The binder covers a mixed surface on a histidine kinase from Desulfobacterales: a hydrophobic helix face, a neighboring strand with exposed backbone, and a rim of charged side chains.

Target sequence: MKDVFTICVLDDEPIVGDRLKPELEEDGYEVEVFTDSASAIRRLDEKCFDIFITDLKMEGVDGMGFLEKVKESCKNSEVIMITGYATLESVRESFVRGAYDVIAKPFRIDEIRAAVKKARSRVRKTRG

Starting minibinder: SEEELEEMLEEMEKKFGEEIFEEENRPVYRVYRRLMRKLMRARNGEEEEEDENDYEDFLYVLNQ

All structures and binding outcomes here come from computed models of the complex, not from measurement. Substitutions are always in the 64-residue binder, and every target residue mentioned is numbered above 64. Each candidate is built on and compared with the working design, the best one so far.

## Candidate 1

Problem: How does E18D/Y29L/E48P/F58L compare with the starting design?

Solution: It scores below the start. Leu29 lacks the hydroxyl with which Tyr29 can hydrogen-bond to the backbone of target Val102, and only grazes Ala104. The shorter Asp18 keeps its bond to the Leu88 backbone but stops packing against that residue. Either loss may matter, as may the substitutions without steady target contact.

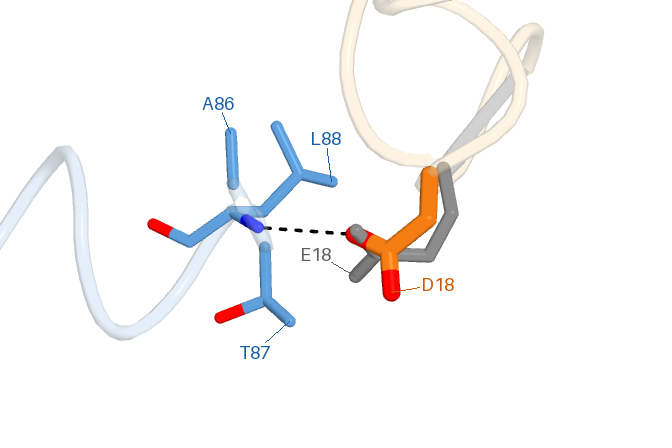
E18D near target Ala86, Thr87 and Leu88, with the old side chain gray, the new orange and the target blue. Throughout, dashed lines are the polar contacts of just the one model drawn; the discussion ignores those that don't recur across predictions.

## Candidate 2

Problem: What does E10S do?

Solution: It scores level with the starting design, which is retained. Glutamate and serine alike merely brush target Arg92.

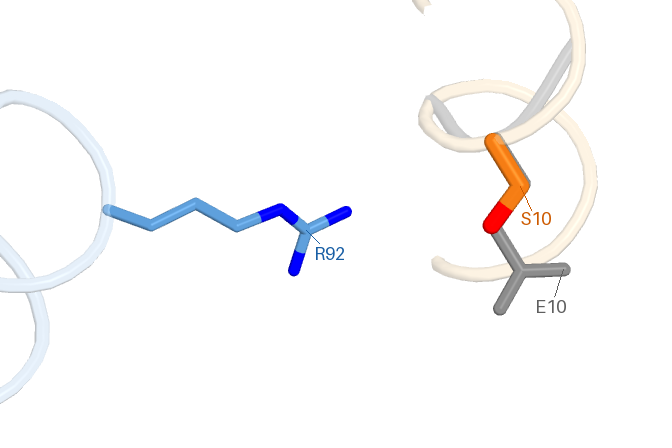
E10S beside target Arg92.

## Candidate 3

Problem: How does E10K/M36I/R37W/E48W fare?

Solution: It underperforms in silico. Ile36 preserves the packing against target Arg92 and Phe95. Trp37 lies against Tyr100 and Asp101 but, being uncharged, forfeits arginine's salt bridge to Asp101, a plausible cost.

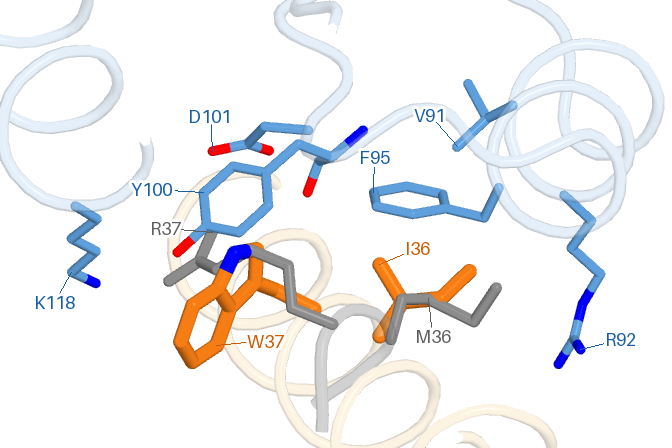
R37W and M36I with target Arg92, Phe95, Tyr100 and Asp101.

## Candidate 4

Problem: What follows from E46D?

Solution: The score is essentially unchanged. Aspartate is shorter but still forms the salt bridge to target Arg122.

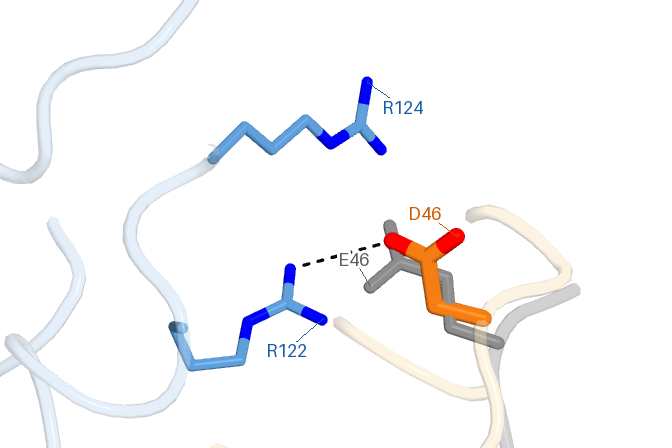
E46D near target Arg122 and Arg124.

## Candidate 5

Problem: What is the effect of E4M, in the first helix?

Solution: It outperforms the start in silico and becomes the working design. Neither side chain steadily touches the target, so contacts do not explain the gain.

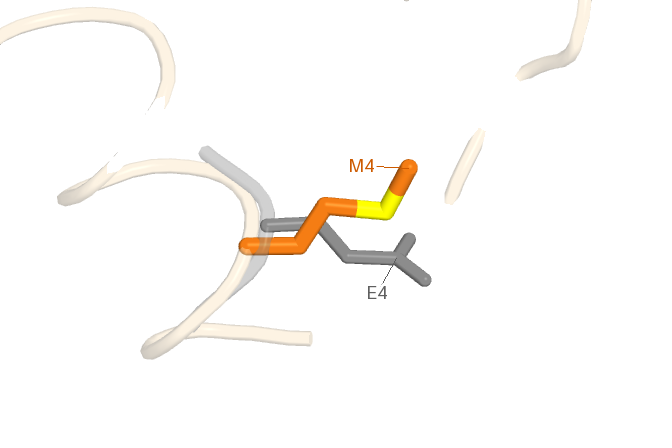
E4M, with no target residue close enough to draw.

## Candidate 6

Problem: And L62M, in the third helix?

Solution: It scores on a par with the working design and is not kept. Position 62 is off the interface, although binder Arg37 loses its salt bridge to target Asp101 in this model.

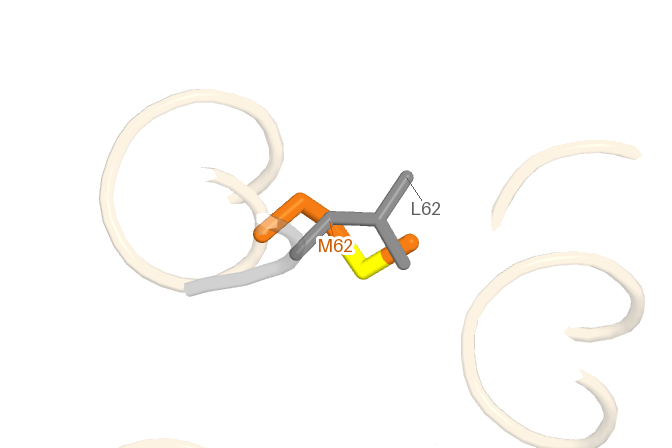
L62M, with no target residue close enough to draw.

## Candidate 7

Problem: Where does F21L/R33F/R37Y/E46L land?

Solution: It scores far below the working design, and the binder cannot be placed reliably. Previously, Phe21 nestled among target Ala86, Thr87, Leu88 and Val91, Arg33 and Arg37 paired with Asp101, and Glu46 paired with Arg122. Removing the ring and these charges together probably leaves too little to anchor the binder.

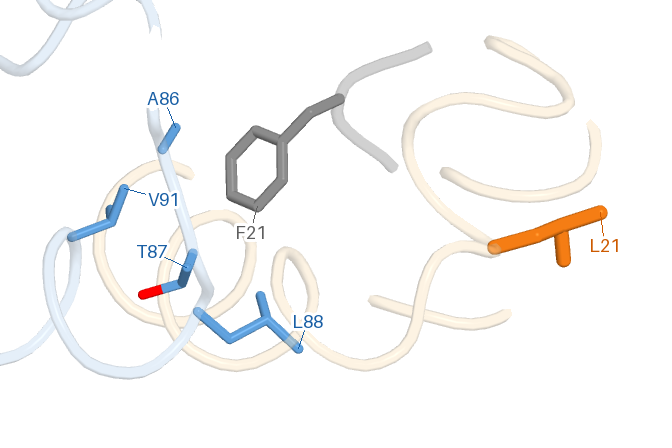
F21L overlaid on the earlier pose, with target Ala86, Thr87, Leu88 and Val91.

## Candidate 8

Problem: How does M12L/R41A/E50K/D51E perform?

Solution: It scores above the working design, and all four substitutions carry forward. Ala41, in the second helix, removes a positive charge next to target Arg122, while the longer Glu51 reaches from a loop to form a salt bridge with Lys118. Better charge matching is a likely reason, though no substitution is tested alone. Positions 12 and 50 make no lasting target contact.

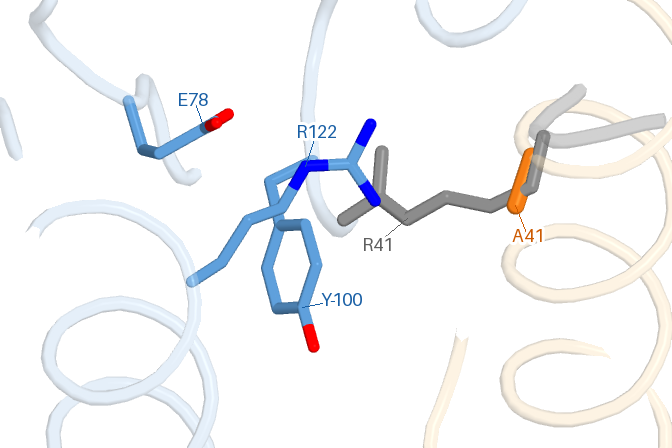
R41A near target Tyr100 and Arg122.

## Candidate 9

Problem: What happens with R30I?

Solution: It roughly ties with the working design and is set aside. Either side chain only skims target Glu111, which gains a salt bridge with binder Arg33.

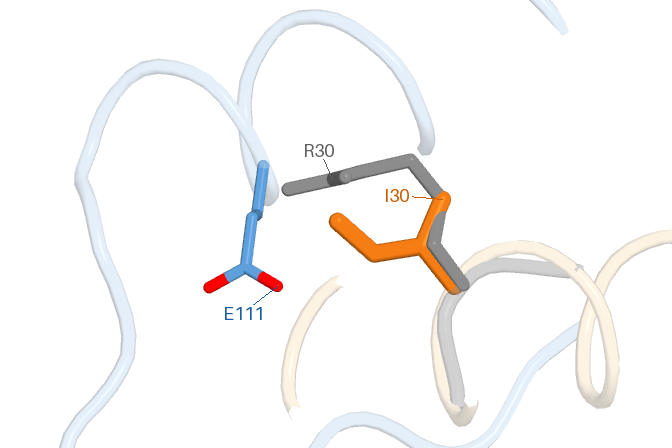
R30I beside target Glu111.

## Candidate 10

Problem: What comes of E6R/L9I/E10K/R33M?

Solution: It underperforms heavily in silico. Met33 packs against target Val91 and Phe95, giving up arginine's salt bridge to Asp101 and contact with Ile103. Arg6 loses the bridge to Arg92 and, like Lys10, reverses a charge near that basic residue. Disrupted charge pairing may explain the drop.

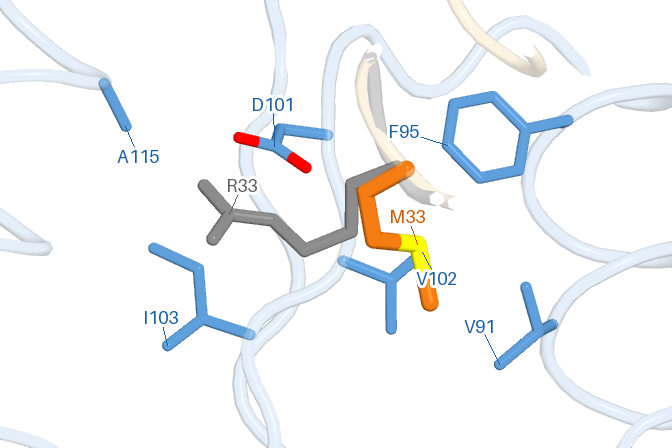
R33M among target Val91, Phe95, Asp101 and Ile103.

## Candidate 11

Problem: How does E6K/E10D/Y29F/R30Q compare?

Solution: It scores about the same, so the working design stands. The salt bridge to target Arg92 from position 6 disappears, as does Tyr29's hydrogen bond to Val102. However, Phe29 packs against Val91 and Ala104, and Gln30 hydrogen-bonds to Glu111. The lost contacts seem either dispensable or offset.

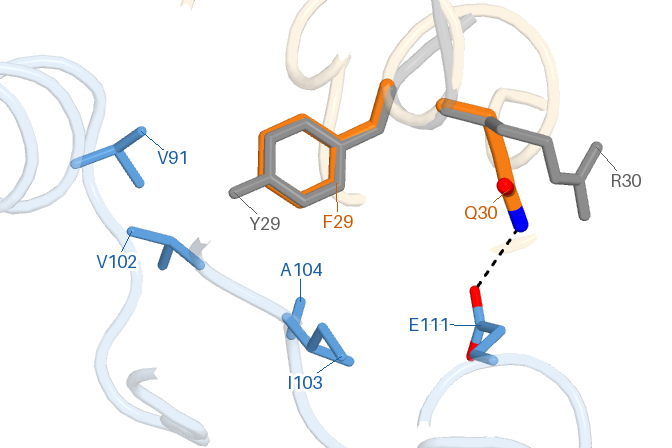
Y29F and R30Q with target Val91, Val102, Ala104 and Glu111.

## Candidate 12

Problem: What is the result of F21H/R37M/E46Q/E48W?

Solution: The candidate scores far below the working design. The smaller, more polar His21 retains only target Ala86 from phenylalanine's contact patch. Met37 and Gln46 still touch Asp101 and Arg122, respectively, but cannot form salt bridges, and Trp48 abandons Glu48's links to Tyr100 and Arg122. Lost packing and lost charges could both contribute.

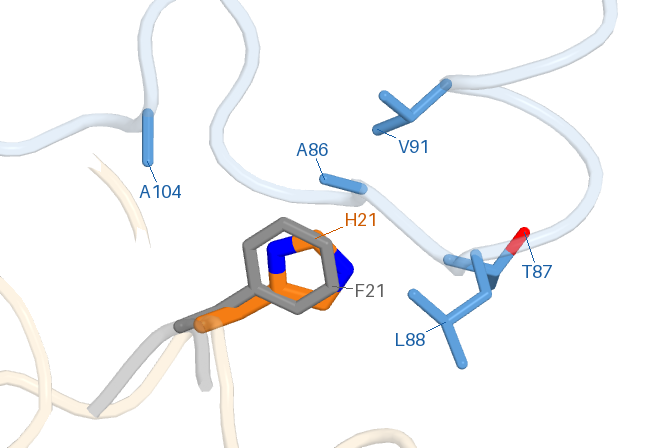
F21H with target Ala86, Thr87, Leu88 and Val91.

## Candidate 13

Problem: How does F21N/R37T/E46I/E47V do?

Solution: In silico, it underperforms by a wide margin. Asn21 trades the ring's hydrophobic packing for a hydrogen bond to the backbone of target Gly84. Thr37 and Ile46 drop the salt bridges to Asp101 and Arg122. New polar contacts, including a backbone hydrogen bond from Val47 to Lys125, apparently cannot compensate.

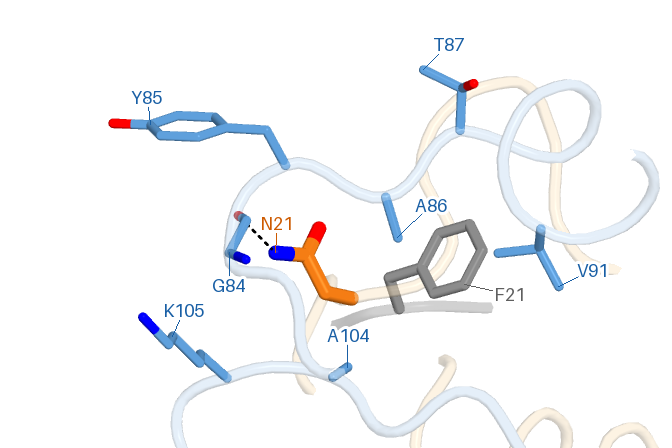
F21N near target Gly84, Ala86, Thr87 and Val91.

## Candidate 14

Problem: What does E6M do by itself?

Solution: It matches the working design in silico and is not adopted. Glu6's salt bridge to target Arg92 vanishes, suggesting that this pair contributes little, perhaps because binder Glu13 also engages Arg92.

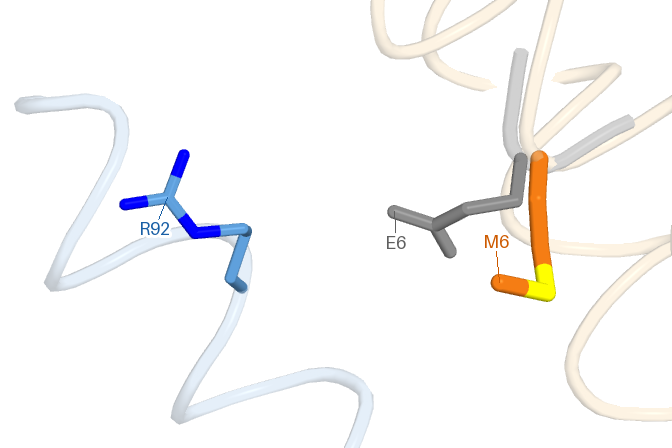
E6M beside target Arg92.

## Candidate 15

Problem: Where does E6Y/L9H/E13D/E47V stand?

Solution: It scores below the working design. Asp13 keeps glutamate's contacts with target Leu88 and Arg92, and His9, like leucine, only grazes Arg92. Tyr6 loses a salt bridge that already appears dispensable. Binder Tyr29 stops packing against Val102, but the contacts offer no clear cause.

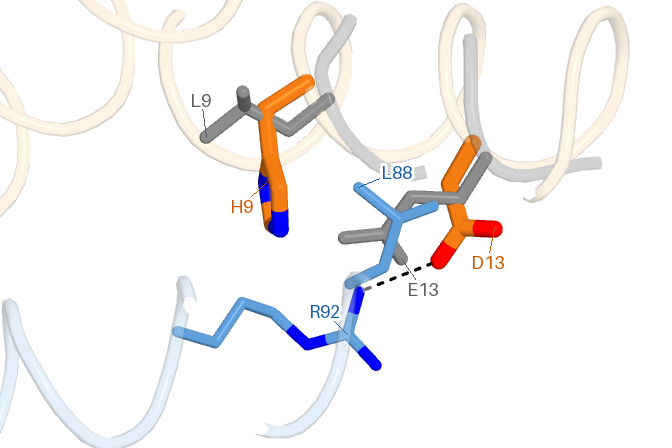
E13D and L9H with target Leu88 and Arg92.

## Candidate 16

Problem: How does E6Y/F21V/M36E/E47W turn out?

Solution: It greatly underperforms the working design in silico. Val21 is hydrophobic but small, reaching only target Ala86. Glu36 puts a charge against Phe95 and loses methionine's packing with Arg92. Poorer hydrophobic coverage is a reasonable explanation, despite Trp47 settling against Lys125.

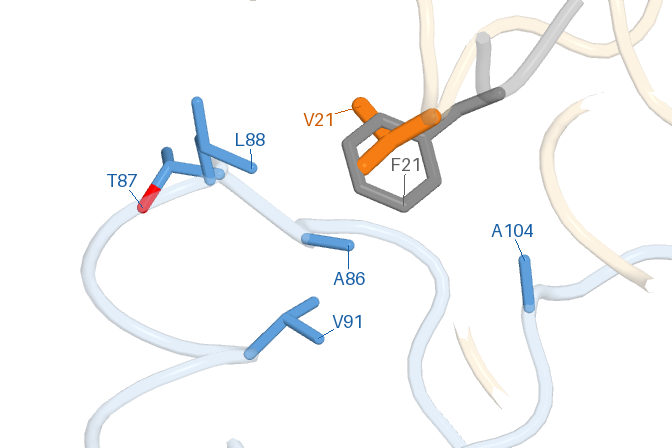
F21V with target Ala86, Thr87, Leu88 and Val91.

## What the target wants

The best design is candidate 8, which carries E4M/M12L/R41A/E50K/D51E and scores far above the start, with a confidently predicted interface.

Final sequence: SEEMLEEMLEELEKKFGEEIFEEENRPVYRVYRRLMRKLMAARNGEEEEKEENDYEDFLYVLNQ

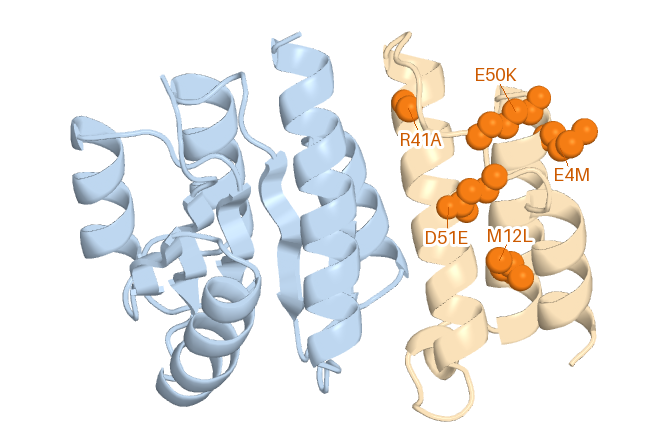
The final complex, with the target pale blue, the binder pale orange and side chains that differ from the start as orange spheres.

The predictions favor a large hydrophobic ring at binder position 21, against target Ala86, Thr87, Leu88 and Val91. Every candidate replacing Phe21 scores far lower, though each carries other substitutions too. Along the second helix, the favored arrangement has an aromatic residue at 29, Tyr32 against Leu88, and nonpolar side chains at 36 and 40 against Phe95.

Around this core, the models favor complementary charges: arginines at 33 and 37 for target Asp101, Arg26 for Glu111, and acidic residues at 13 for Arg92, at 46 and 48 for Arg122, and at 51 for Lys118. Positions 6, 10, 30 and 62 tolerate the single substitutions tried. For predicted binding, avoid shrinking Phe21 or making it polar, stripping several salt bridges at once, and placing positive charge beside target Arg122.